Mutating a minibinder against PAI 1

The target was protease synthase and sporulation negative regulatory protein PAI 1, from Alphaproteobacteria.

Target sequence: MTLRPAQISDASSIAALSLEVWISTYLKRGVSPFFADYVLDTFTTSNTEKFIADPSEFVMVSQNDEGIDGYIRVSAGSKPPVNGCSDLQIATFYVQPRHHGKGIGSRLLDAAFGHCRATQADTVWLTTNAENASAIAFYLRKGFEHVGETHFRIGTESYLNNVYSYRLN

Starting binder sequence: MKTDFEKFEEALFEFMEKFFELLEKHYKENGKVDFKNEEVYKMQKEFMEMADQYHIQQLANMD

Here is the predicted structure of the unmutated complex.
């Protein structure tokens, strides 16, 4: 098992993994043509090559003997929701569903911290819903600190989120 | 009693259903979906932001 930065040549594997995660998460009762059309238009090699090549994006992959089984994306330039956070945000975080519970996510996160230290940024941030106790426990256990609160909006509804920041130094 | 996270999850899936209803409308009117259409593009972007937020939390629950 290897943790390494993504390369352009990983794009099709990353796209396929993203598709697997979405199918596993959102398909409950069969595959509508609209779901199929959307995910096949979204998770393409071309779209994935573009975000791997984007200098404001950093992608770390987990590679097993058969291929890529997880990835994490850190996005630069994201305005932090509270003072004291850098502009580095953990934006996408996927592990192949069959390989959940094997610590792949924890190792990807640690590898992302290692890369972020090289950028001279002081922190990296994410948010979780304030009532998602399992997610809160996980990120606190990884060394994130609760540094503030924000809201995530869907239409007219608003959801209280905690802001978590990881000190890189 | 539903937690705020369970309400967020329900809102995400409801948004997904509304988005696919929009795609179906475009298909019926035009014979295809144009993913560059302004309304479709806006909802697609919003949906992806919600999904990213959800998966960061789902992975934390499962790892």
């Amino acid at each position: 098992m290897t943790l390494r930065p993504a390369q352009i040549s990983d794009a099709s594997s990353i796209a396929a993994l993203s598709l697997e995660v979405w199918i596993s998460t959102y398909l409950k009762r069969g595959v509508s043509p609209f779901f199929a059309d959307y995910v096949l238009d979204t998770f393409t090699t071309s779209n994935t090559e573009k975000f791997i090549a984007d200098p404001s994006e950093f992608v770390m992959v987990s590679q097993n003997d058969e291929g890529i089984d997880g990835y994490i994306r850190v996005s630069a330039g994201s305005k932090p929701p509270v003072n004291g956070c850098s502009d580095l945000q953990i934006a996408t975080f996927y592990v192949q569903p069959r390989h959940h519970g094997k610590g792949i996510g924890s190792r990807l996160l640690d590898a992302a911290f290692g890369h972020c230290r090289a950028t001279q940024a002081d922190t990296v941030w994410l948010t979780t819903n304030a009532e998602n106790a399992s997610a809160i426990a996980f990120y606190l256990r990884k060394g994130f600190e609760h540094v503030g609160e924000t809201h995530f909006r869907i239409g007219t509804e608003s959801y209280l989120n905690n802001v978590y920041s990881y000190r890189l130094n | 009693m539903k937690t705020d996270f369970e309400k967020f999850e329900e809102a995400l899936f409801e948004f997904m259903e509304k988005f696919f209803e929009l795609l179906e409308k475009h298909y019926k009117e035009n014979g295809k979906v144009d993913f560059k259409n302004e309304e479709v593009y806006k909802m697609q972007k919003e949906f992806m932001e919600m999904a990213d937020q959800y998966h960061i939390q789902q992975l934390a629950n499962m790892d």

All structures and outcomes here were predicted by a model, and nothing was measured.

Step 1. Predicted affinity with D4Q and F19P was reduced. Binder D4 had hydrogen-bonded to target N129 and the L160 backbone. Glutamine kept backbone bonds nearby but lost target L160 and Y159. Proline gave up the contact of binder F19 with target Y38 and may also have strained the first helix. The starting design remained the baseline.

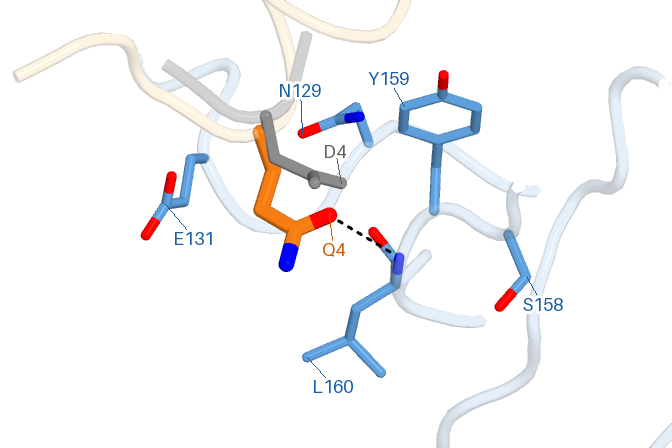
D4Q beside target N129, E131, Y159 and L160, with the old side chain gray, the new one orange and target residues blue. The close-ups each come from a single predicted structure, whose polar contacts are dashed; the text goes by what most predictions agree on, which may be fewer bonds.

Step 2. Given H55Q and I56Q, the model expected much weaker binding. Binder H55 had rested against target T25, Y26 and Y94, hydrogen-bonding to Y26, while binder I56 met target I90, A91 and Y139. The variant could not be placed reliably and was dropped. Glutamines were probably too polar for these largely hydrophobic surroundings.

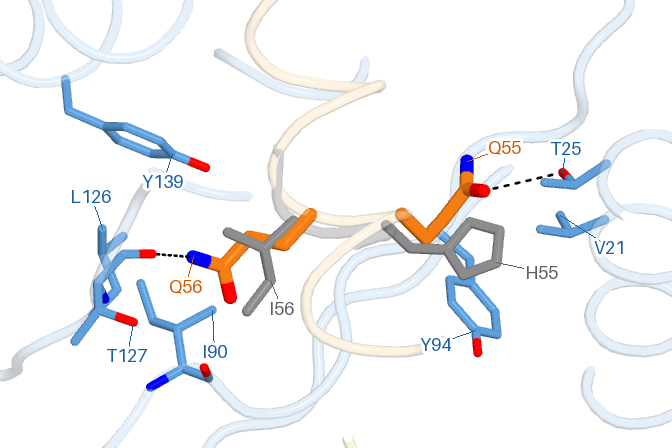
H55Q and I56Q with target T25, I90, Y94 and Y139.

Step 3. Relative to the baseline, D4E and D63Q weakened the predicted association. The longer E4 lost the bonds to target N129 and L160 and brought its negative charge close to target E131. At the binder's C-terminus, Q63 still bonded to the backbone of target G105 and S106, but no longer to I104. A carboxylate plausibly suited these backbone amides at the start of a helix better. Neither mutation was kept.

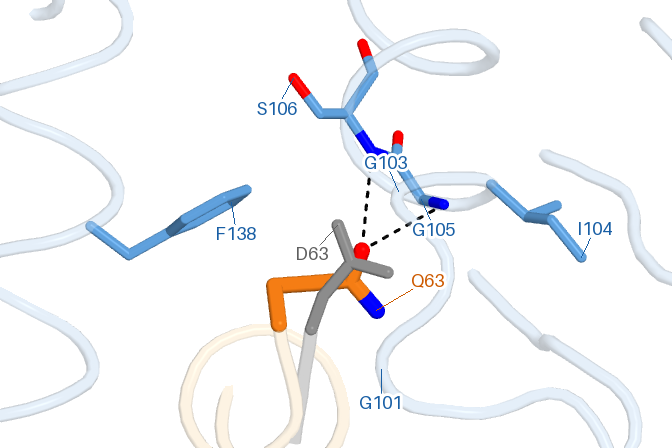
D63Q with target G103, I104, G105, S106 and F138.

Step 4. Following K7Y and F13Y, the binder was predicted to bind far more weakly. In its first helix, K7 had only grazed target Y159, and F13 had leaned on target Y26 and K28. The model found no dependable arrangement for the variant, and the old contacts did not explain so large a loss. The baseline stood.

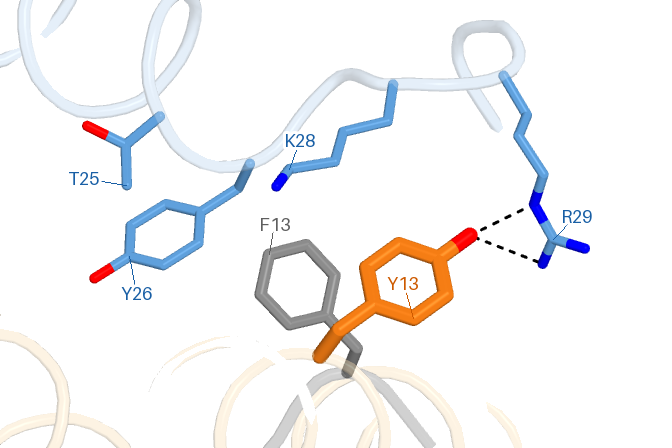
F13Y with target T25, Y26, K28 and R29.

Step 5. Modelled affinity with F8W and I56Y was severely compromised. Binder F8 had lain against target F152, I154 and Y159, and binder I56 against target I90, A91 and Y139. Both replacements added bulk, so crowding was a plausible cause, although the complex was too uncertain to show it. The pair was discarded.

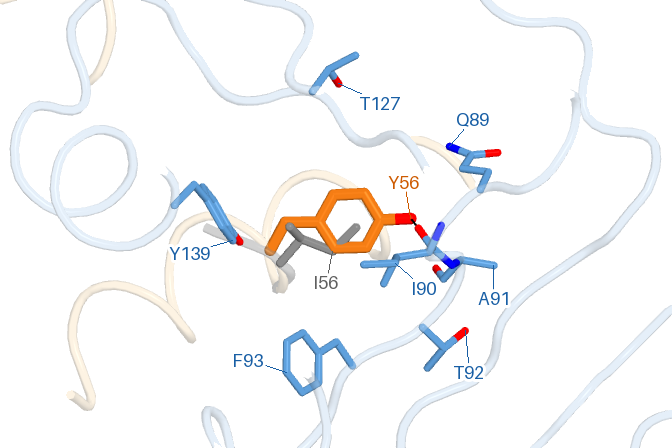
I56Y with target I90, A91, F93 and Y139.

Step 6. Given D4E and M62E, expected binding was greatly diminished, and the baseline was unchanged. No trustworthy structure emerged. Binder E4 may again have lost the aspartate's hydrogen bonds, as in step 3. Binder M62 had touched target H100 and paired backbones with target G101, and a charge there may have added to the cost.

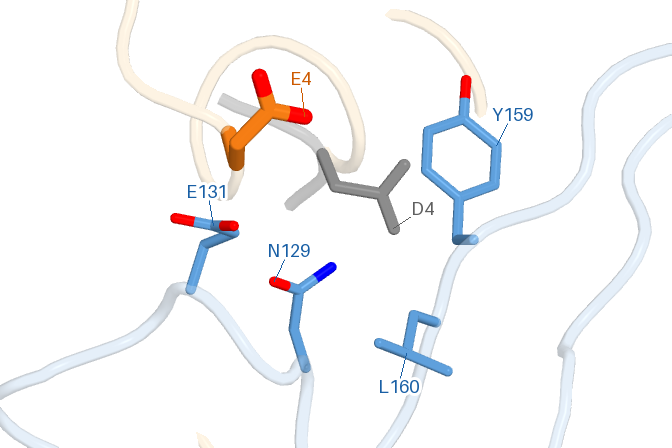
D4E with target N129, E131, Y159 and L160.

Step 7. Relative to the baseline, Q44K and F47L strengthened the predicted association. In the binder's second helix, K44 retained the glutamine's contact with target Y38, reached T42 and formed a salt bridge with D41. The smaller L47 still covered target W22 and Y38. Elsewhere, binder L12 and V33 picked up target Y26 and F34, respectively. The charge pairing was a likely contributor, though neither mutation was tried alone. Both entered the baseline.

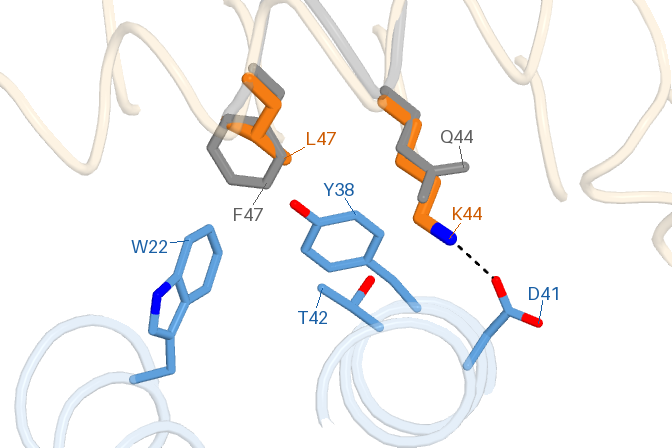
Q44K and F47L with target W22, Y38, D41 and T42.

Step 8. Following F35V and A60L, the binder was expected to hold the target much more weakly. F35, in the binder's connecting loop, had spanned target D37, Y38 and D41, while binder A60 sat against target A135 and F138. Valine may have been too short and leucine too large, but there was no reliable complex to check. Both were set aside.

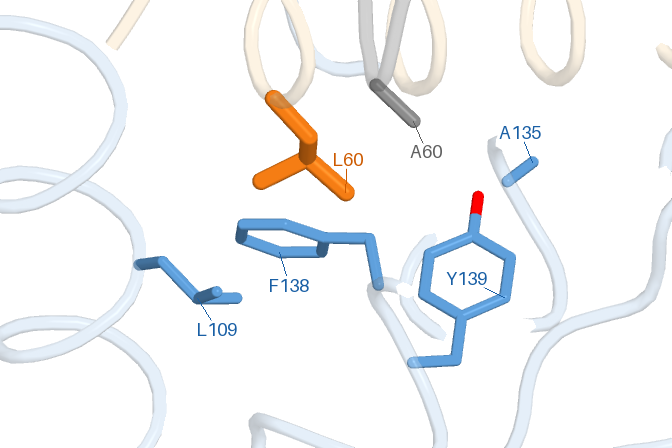
A60L with target L109, A135, F138 and Y139.

Step 9. Predicted affinity with N37H and N61S was essentially unaltered. Binder loop position 37 made no lasting target contact with either side chain. Serine at binder position 61 reduced a hydrogen bond with target S134 to a glancing touch, suggesting that this bond mattered little. The step 7 design remained the baseline.

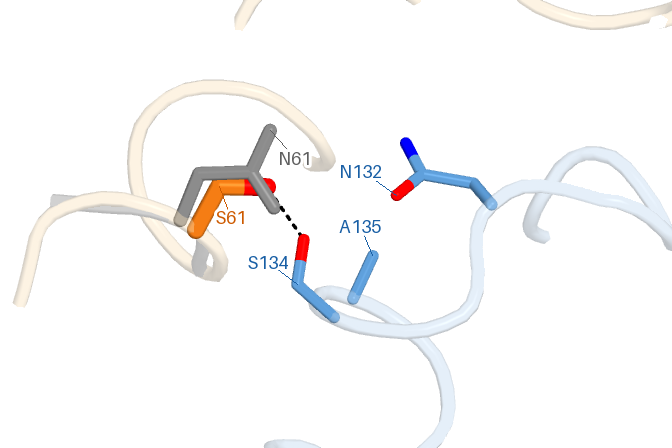
N61S with target N132, S134 and A135.

Step 10. Given L23Y and D52V, the model expected sharply diminished binding. Binder Y23 kept the leucine's contact with target F34 and added Y38, but V52 lost the aspartate's salt bridge to target R73 and hydrogen bond to T92. The binder shifted, and its D4 let go of target N129 and E131. Leaving the arginine without its partner may have unsettled the fit. The variant was dropped.

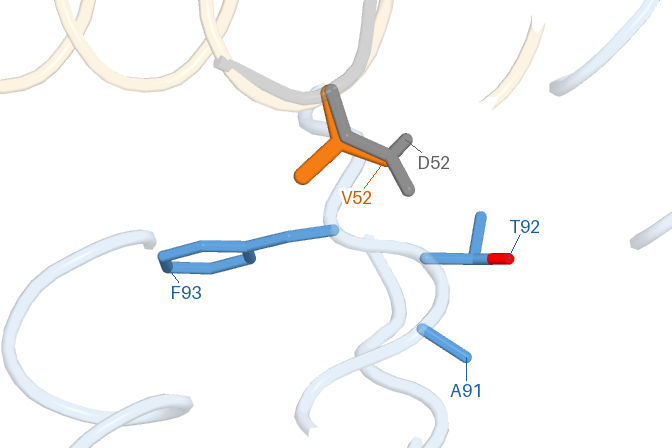
D52V with target A91, T92 and F93, the old binder laid onto the new pose.

Step 11. Relative to the baseline, D4I and N61Q greatly weakened the computed association. Binder I4 merely touched target E131, with none of the aspartate's hydrogen bonds, and its neighbour F5 came away from target N129 and N132. Binder Q61 hydrogen-bonded to target N132 in place of S134. Loss of the polar network around position 4 seemed the likelier cause, though it was not isolated. Neither mutation was retained.

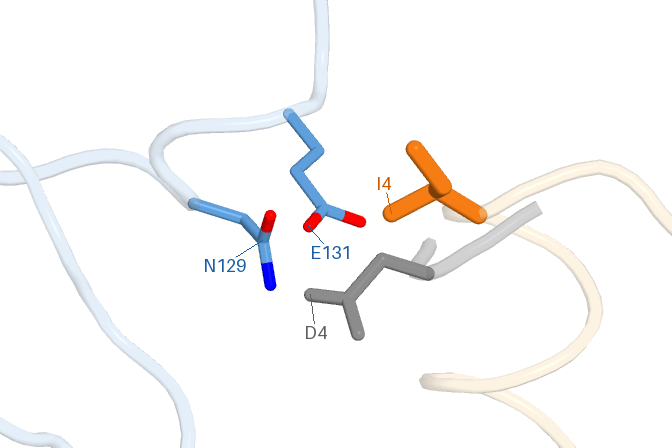
D4I with target N129 and E131, the old binder laid onto the new pose.

Step 12. Following V33F and Q57N, the binder was predicted to bind more weakly. Its loop residue F33 added target D37 to the existing F34 contact. The shorter N57 still hydrogen-bonded to target N129 and N132 but lost A135. Binder H55, I56 and L59 lost target Y26, I90 and V95, respectively, while other contacts formed, suggesting that the second helix had settled less favorably. The baseline stood.

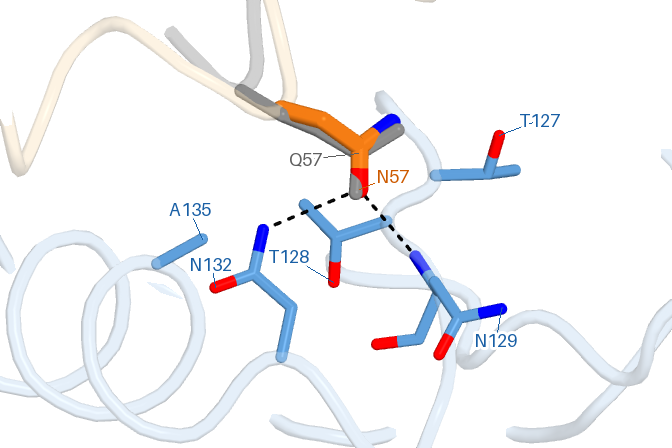
Q57N with target T128, N129, N132 and A135.

Step 13. Computed affinity with F15V and E24D was much lower. Binder V15 lost the phenylalanine's faint contact with target I154, while D24 touched target F34 as the glutamate had. These small changes explained little. Binder F8 and A11 also parted from target I154, so the first helix may have loosened more widely. The pair was discarded.

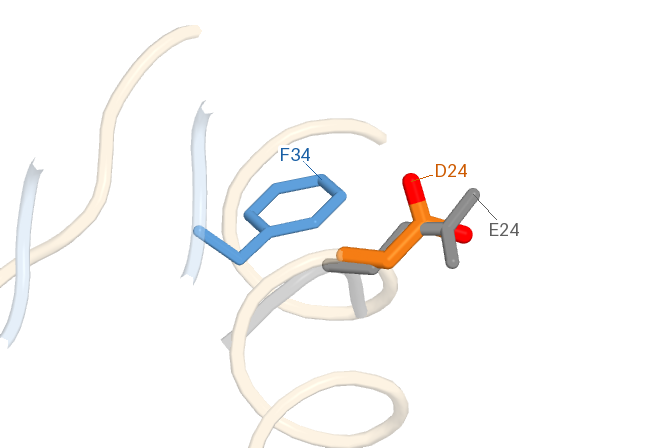
E24D with target F34.

Step 14. Given L12H and H55F, the model expected improved binding. Binder F55 gave up the histidine's hydrogen bond to target Y26 but stayed against T25, Y26 and Y94 and extended to V21 and W22. Binder H12 now hydrogen-bonded to target Y26, which leucine had only touched. The mutations may have been complementary, one filling a hydrophobic site and the other supplying the tyrosine's polar partner. Both entered the baseline.

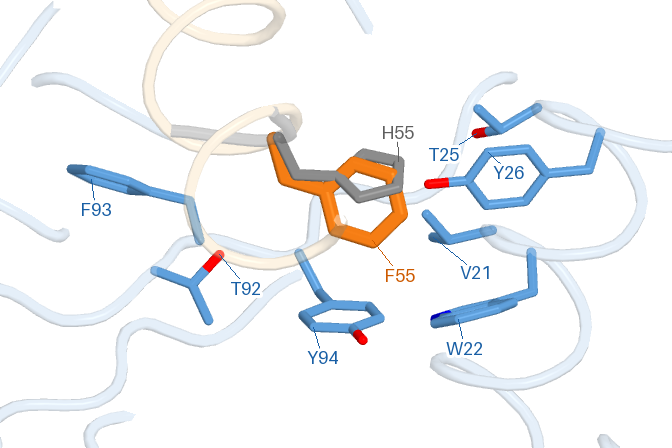
H55F with target V21, W22, T25, Y26 and Y94.

Step 15. Relative to the baseline, F8E and Q57T weakened the predicted association severely. Binder E8 gained hydrogen bonds to target N129 and N161 but lost the ring's contacts with F152 and I154. Binder T57 remained against target T128 and A135 without the glutamine's bonds to N129 and N132. The new polar contacts apparently could not offset these losses, and neither mutation was kept.

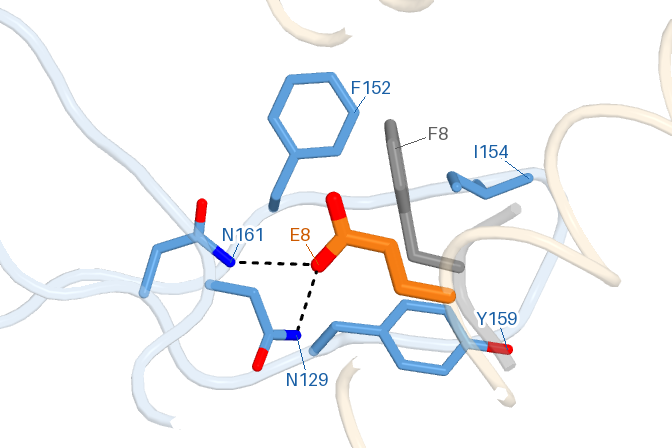
F8E with target N129, F152, I154, Y159 and N161.

Step 16. Following D52F and Y54E, the binder was expected to bind far more weakly. Phenylalanine removed the charge that had paired binder D52 with target R73, and glutamate replaced a ring that had rested on target T25. Either could have mattered, but the variant's placement was too uncertain to yield new contacts. The baseline was unchanged.

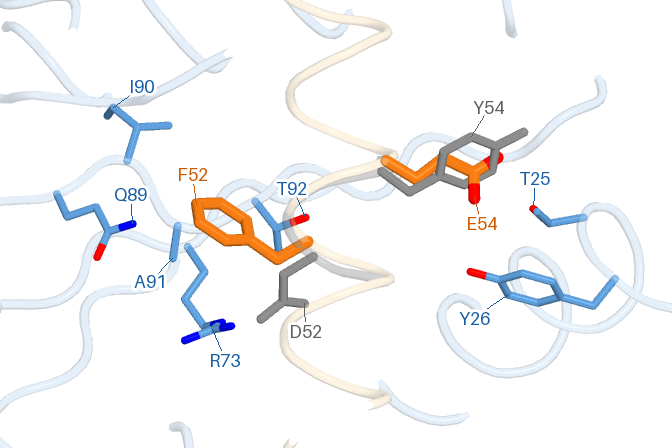
D52F and Y54E with target T25, Y26, R73 and T92, the variant laid onto the earlier design's pose.

The best design was that of step 14, carrying L12H, Q44K, F47L and H55F. Its predicted binding was far better than the start's, and its interface was modelled with confidence.

Final binder sequence: MKTDFEKFEEAHFEFMEKFFELLEKHYKENGKVDFKNEEVYKMKKELMEMADQYFIQQLANMD

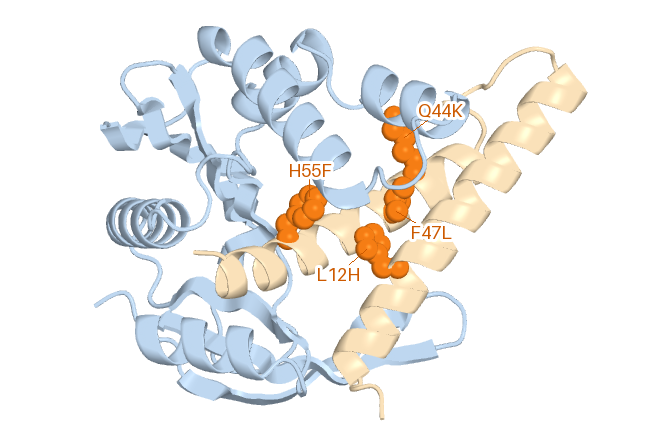
The final complex, with the target pale blue, the binder pale orange and side chains that differ from the start as orange spheres.

Because mutations came in pairs, the preferences at single positions remained inferences. The predictions favored a binder that covered the target's aromatic surfaces with hydrophobic side chains. Binder F8 lay on target F152, I154 and Y159, binder L47 on target W22 and Y38, and binder F55 among target V21, W22, Y26 and Y94. Binder F19, F20 and F35 gathered around target Y38. Aliphatic side chains no larger than the originals appeared to suit binder I56 and A60.

The favored polar residues matched their partners in reach and charge. These were aspartate at binder position 4 for target N129 and L160, histidine at 12 for target Y26, lysine at 44 for target D41, aspartate at 52 for target R73, glutamine at 57 for target N129 and N132, and aspartate at 63 for the target backbone around G105 and S106. Binder positions 37 and 61 seemed more tolerant. The predictions went against variants that replaced those aspartates, shortened Q57, enlarged positions 8, 56 or 60, exchanged buried hydrophobic side chains for glutamine or glutamate, or put proline in the first helix.